# Fitting a minibinder to the β-sheet of an acylphosphatase

A tryptophan stood out from the β-sheet of the target, an acylphosphatase from Synergistales, offering its broad ring to a partner. In the starting design, a 68-residue minibinder laid a helix over that ring and paired its first strand with the nearby edge of the sheet. All structures and outcomes here were computed, and binding was never measured.

Target sequence: MPLSAHLWLSGRVQGVAFRYYAAVKAKELGVSGYIRNLDDGRVEILVQGEPKAVDDMIKWCRKGPPYAIVKDVVLIYEEPDPKLATFQVKG

Starting binder: ESRRFLVAVWMNDEDGEHAAIAYVNPDGTIDEDEFRDEDGRPLPPAILAEAVRILRAALRRLAARRAQ

A model of the two together, with the target as the first chain:
Amino acid sequence: MPLSAHLWLSGRVQGVAFRYYAAVKAKELGVSGYIRNLDDGRVEILVQGEPKAVDDMIKWCRKGPPYAIVKDVVLIYEEPDPKLATFQVKG
Amino acid sequence: ESRRFLVAVWMNDEDGEHAAIAYVNPDGTIDEDEFRDEDGRPLPPAILAEAVRILRAALRRLAARRAQ
Repeated sequence: MPLSAHLWLSGRVQGVAFRYYAAVKAKELGVSGYIRNLDDGRVEILVQGEPKAVDDMIKWCRKGPPYAIVKDVVLIYEEPDPKLATFQVKG
Repeated sequence: ESRRFLVAVWMNDEDGEHAAIAYVNPDGTIDEDEFRDEDGRPLPPAILAEAVRILRAALRRLAARRAQ
């Protein structure tokens, strides 16, 4: 049964190519969802897929790409959206 | 009667990494005294307060999105 995890990240998370690296990682793990920068400096990520793949993506997000400094992470599990087929980079 | 959602907050500060884990009640509330660390232990009050603050900000944002 697929799992859906919604994350909000704070710290040095914008301007470090987080969206690019996240899209690469999501394709690697086979998860769907989206990532976007928020106006308050946080990054929002939705990750959906097989439980292990979602777990691996969450662990990756807690570290981030090489120059990121991830400070706070909020994780909320949600109902899966069956319409999510890809991992999208949003604004 | 609906399922509860697991919530986790990870915080990194000068004292290291901290985790706060709880469930969201069916009515959308969170029992703050149900937060536990990754080992199932109660949280220090200062860590609990920070986790609650961060989580409430995220939940307000999520609710606003769904209302649109």

Each mutant carried one edit and was compared with the parent sequence, meaning the best design up to that point.

## The pairing strand and the loops

The first edit, V7->L, lengthened a binder strand residue that rested against target I76. The mutant ranked lower and could not be placed on the target with confidence. Leucine reaches farther than valine, so it may have crowded the paired strands.

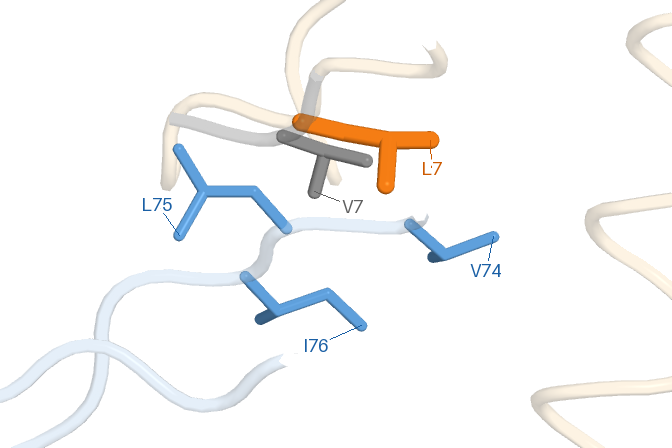
V7->L near target V74, L75 and I76, with the old side chain in gray, the new one in orange and target residues in blue. Throughout, dashed lines are the polar contacts of just the one model drawn; some don't hold up in repeat predictions, and the text doesn't count them.

D31->N removed the charge from a binder loop residue that had no lasting contact with the target. It was predicted to be neutral and was not kept. The asparagine found no partner either. Binder F5 lost its contacts with target Y77, E78 and E79, at no evident cost.

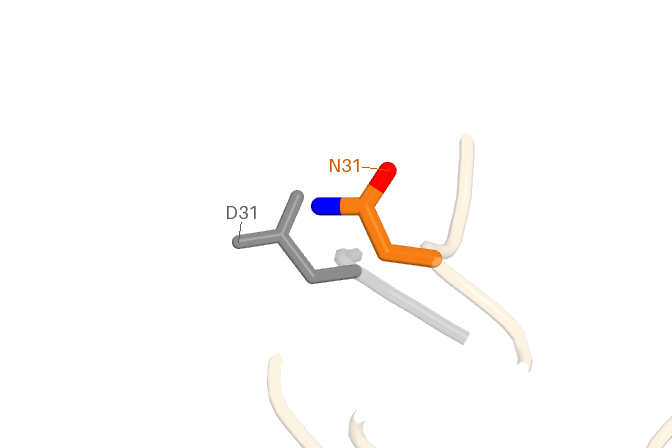
D31->N, with no target residue near enough to be drawn.

Back on the strand, V9->F put an aromatic ring where binder valine had met target V74. This mutant ranked far lower, and no reliable arrangement of the complex emerged. Valine is compact and well suited to β-strands, and the ring was probably too large for the space it had filled.

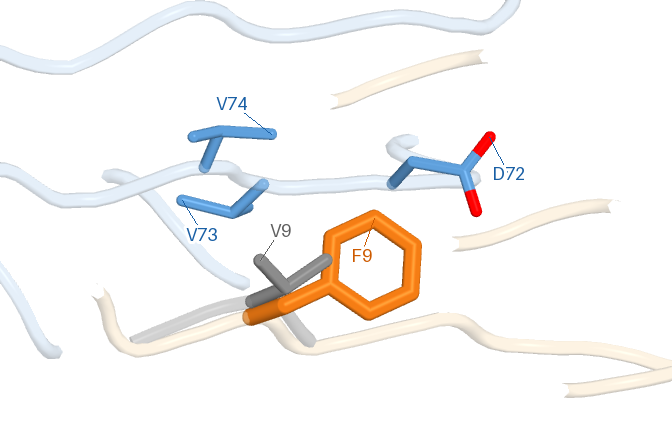
V9->F beside target D72, V73 and V74.

M11->Q gave a polar amide to a binder strand residue that only grazed target K71 and D72. The edit was predicted to be deleterious, and the binder's placement became uncertain. Methionine's faint contacts did not explain the loss.

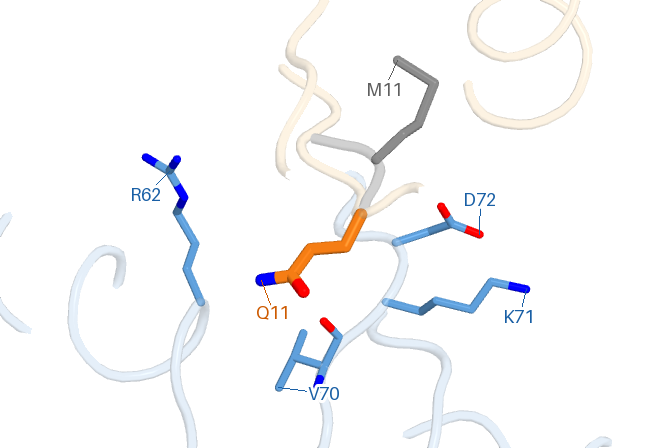
M11->Q, overlaid on the parent's pose, with target R62, V70, K71 and D72.

R3->K exchanged one positive side chain for another in a binder loop, where arginine lay against target E79 and formed a salt bridge with it. The mutant ranked about level, so the parent sequence stayed. Lysine preserved the bridge, while binder F5 traded contacts with target E78 and E79 for one with I76.

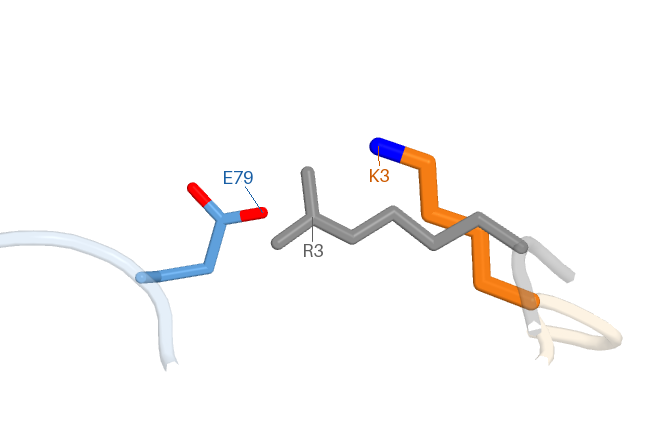
R3->K near target E79, with the old binder overlaid on the new pose.

V7->A trimmed the binder valine that touched target I76 to a single methyl group. It was predicted to be beneficial and entered the parent sequence. Alanine still reached I76, and binder R3 stopped leaning on target E79 but kept its salt bridge. Read alongside the leucine mutant, this suggested a tight spot where a smaller side chain let the strands settle together.

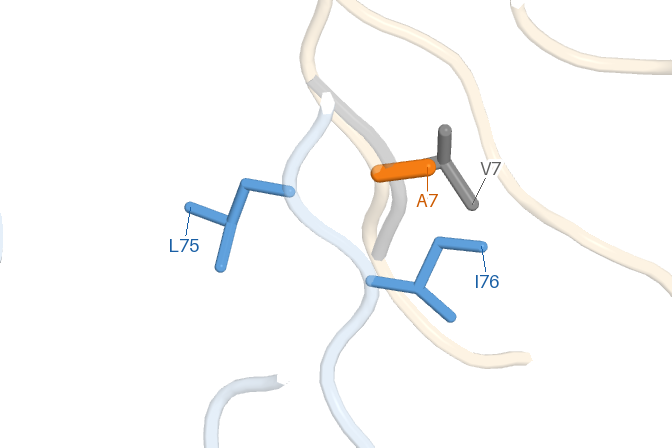
V7->A beside target L75 and I76.

A8->W placed a large ring at the next binder position, where alanine touched target L75 and shared a backbone hydrogen bond with it. The edit was predicted to be harmless but was not carried forward. Both interactions survived, while binder R61 gained a salt bridge to target D39 and binder R3 lost its bridge to target E79. Neighbouring side chains point to opposite faces of a strand, which may explain why position 8 accepted bulk that positions 7 and 9 did not.

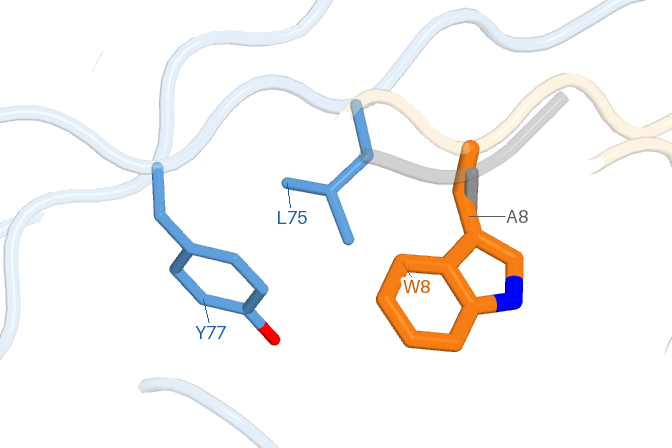
A8->W on the binder, with target L75 and Y77.

M11->N put a short amide in place of the binder methionine that brushed target K71 and D72. The mutant ranked far lower, with no dependable placement on the target. Asparagine tends to favor turns over strands, so it may have unsettled the binder's own structure.

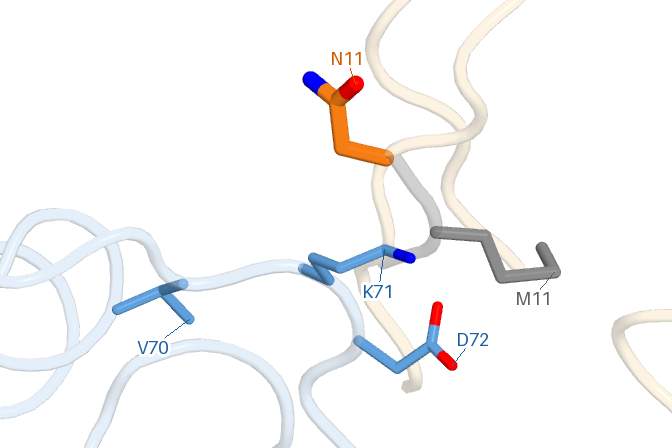
M11->N, overlaid on the parent's pose, with target V70, K71 and D72.

R3->L replaced the binder arginine that paired with target E79 by an uncharged side chain. The prediction was neutral, and arginine stayed. Leucine made no persistent contact, implying that the bridge added little, as is common for charge pairs exposed to water.

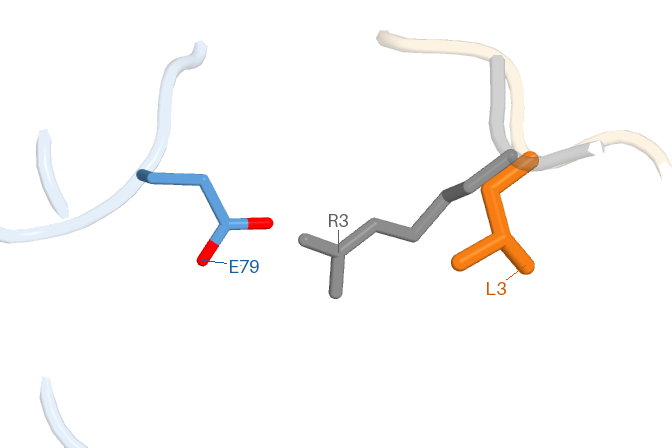
R3->L near target E79.

## The helix and the strand beside it

On the binder helix, R65->K altered a residue that formed a salt bridge with target E44 while sitting near the positive target R36. The ranking hardly moved, and the edit was left out. Lysine reproduced both the attraction and the possible repulsion, consistent with an even exchange.

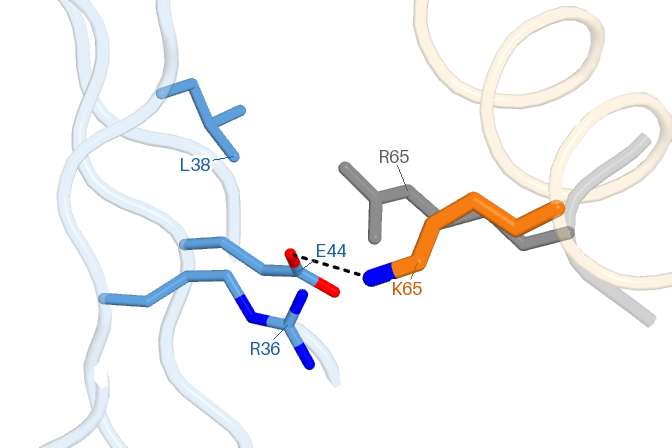
R65->K among target R36, L38 and E44.

A8->I enlarged the binder alanine that lay against target L75 and hydrogen-bonded to its backbone. This mutant ranked higher and became the parent sequence. The same interactions with L75 remained, and binder E17 lost its salt bridge to target R62, so the contacts alone did not explain the gain. Isoleucine branches close to the backbone and favors strands, and it may have fitted L75 better than either alanine or tryptophan.

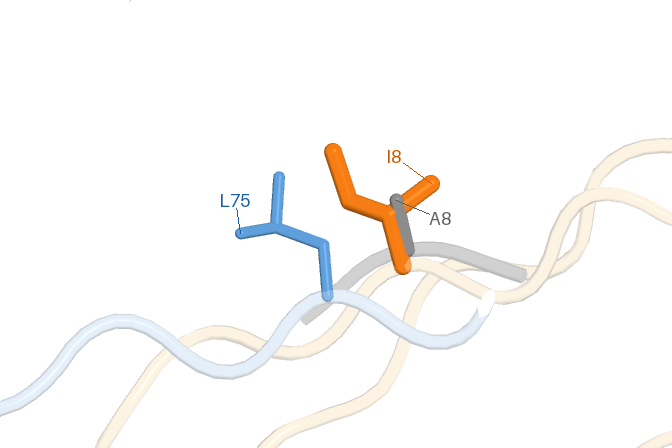
A8->I beside target L75.

R61->S shortened a binder helix residue that touched target L38 and formed salt bridges with D39 and D40, but also lay near the like-charged target R42. The edit was predicted to be strongly beneficial and joined the parent sequence. Serine nestled against target W8 and hydrogen-bonded to R42, and binder E17 regained its bridge to target R62. Relief from repulsion and a closer fit to the tryptophan probably outweighed the lost bridges.

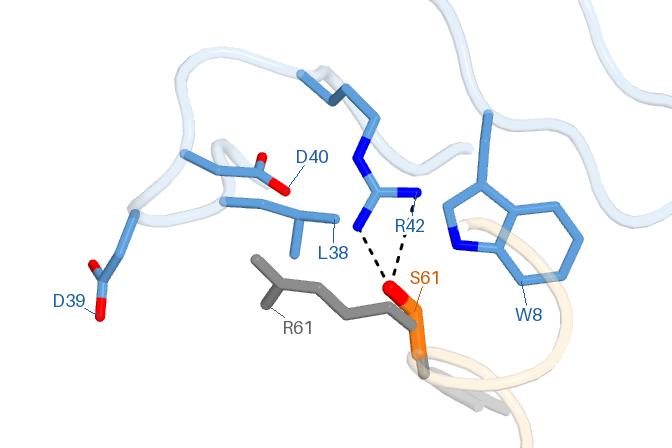
R61->S with target W8, L38, D39, D40 and R42.

M11->T introduced a small, branched, polar residue where binder methionine skimmed target K71 and D72. It was predicted to be neutral, and methionine was retained. Threonine touched the same pair just as lightly. Binder W10 lost contact with target I58, and binder N12 changed how it hydrogen-bonded to the backbone of target K71. Threonine suits strands, so strand preference may have mattered more here than polarity, although the two amides were tried in earlier parent sequences.

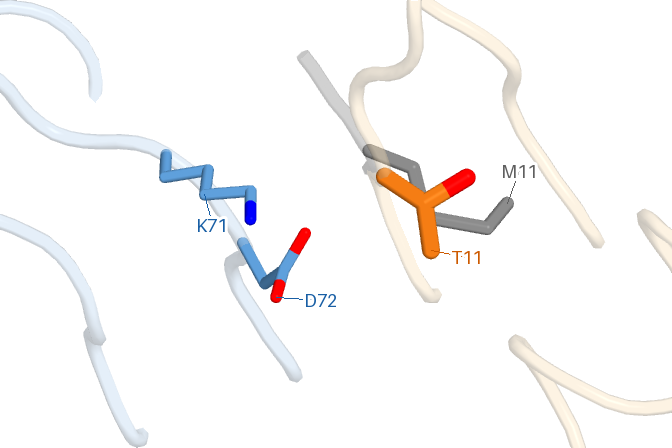
M11->T near target K71 and D72.

L62->V shortened the binder helix leucine that rested on target W8. The prediction was harmful, so leucine stayed. Valine still touched the ring, but binder R66 lost its salt bridge to target E78. With less reach and a weaker preference for helices, valine may have disturbed how this end of the helix sat.

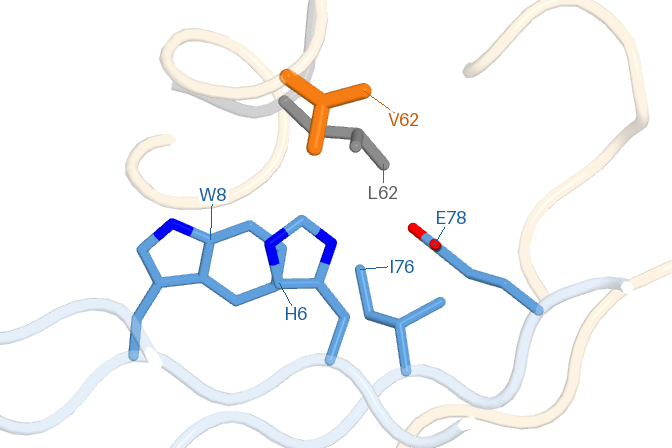
L62->V with target H6, W8, I76 and E78.

## Backbone pairing along the sheet edge

I8->P put proline where binder isoleucine met target L75 through both side chain and backbone. The mutant ranked lower. Contact with L75 and a backbone hydrogen bond persisted, but binder W10 lost touch with target I58. Binder N12 gained a hydrogen bond to the backbone of target K71, and binder I54 reached target V74. Proline has no backbone NH to donate and restricts the chain's shape, so it probably strained the pairing.

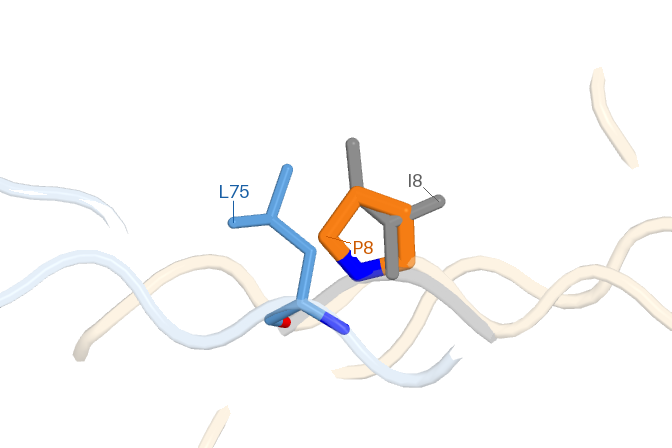
I8->P beside target L75.

N12->Y added an aromatic ring at a binder position that leaned on target K71 and paired with its backbone. Predicted to be harmless, it left the parent sequence unchanged. Tyrosine kept both interactions and hydrogen-bonded to target R62, while binder I54 gained contact with target V74. Extra contacts thus did not guarantee a higher rank.

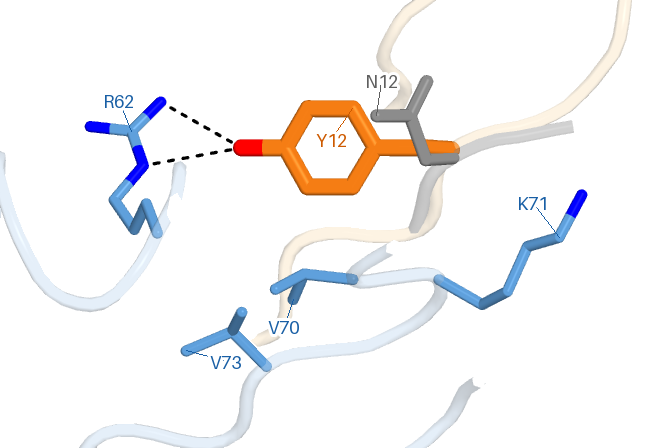
N12->Y among target R62, V70, K71 and V73.

## The whole interface

The best design combined V7->A, A8->I and R61->S. It ranked far higher than the starting binder, and its interface was predicted with confidence.

Final binder: ESRRFLAIVWMNDEDGEHAAIAYVNPDGTIDEDEFRDEDGRPLPPAILAEAVRILRAALRSLAARRAQ

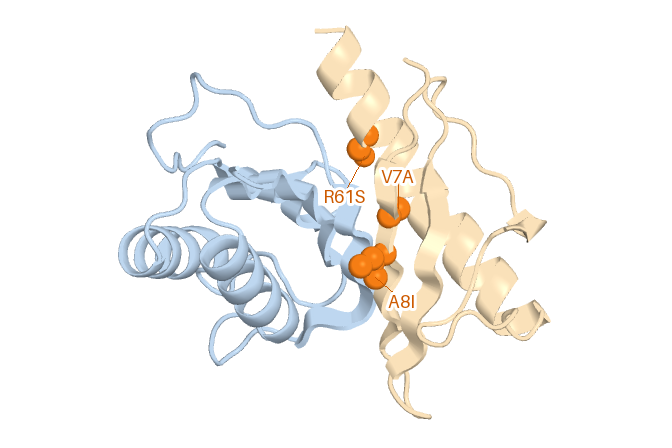
The final complex, with the target in pale blue, the binder in pale orange and side chains that differ from the start as orange spheres.

The predictions favored a binder that extended the target's sheet, with the backbones of binder L6, I8, W10 and N12 pairing with target Y77, L75, V73 and K71, respectively. Along that strand they preferred a very small side chain at position 7, a branched hydrophobic one at 8 and a compact one at 9, with methionine or threonine at 11. Binder W10, which was never varied, spread across target I58, R62, V73 and L75.

On the helix, they favored covering target W8 with binder A58, S61 and L62, using a small, uncharged polar residue at 61 beside target R42 and leucine rather than valine at 62. Binder loop positions 3 and 31 tolerated the edits tried, and either positive residue served at 65. The features to avoid, by these predictions, were added bulk at binder positions 7 and 9, proline at 8, an amide side chain at 11, and a long positive side chain at 61.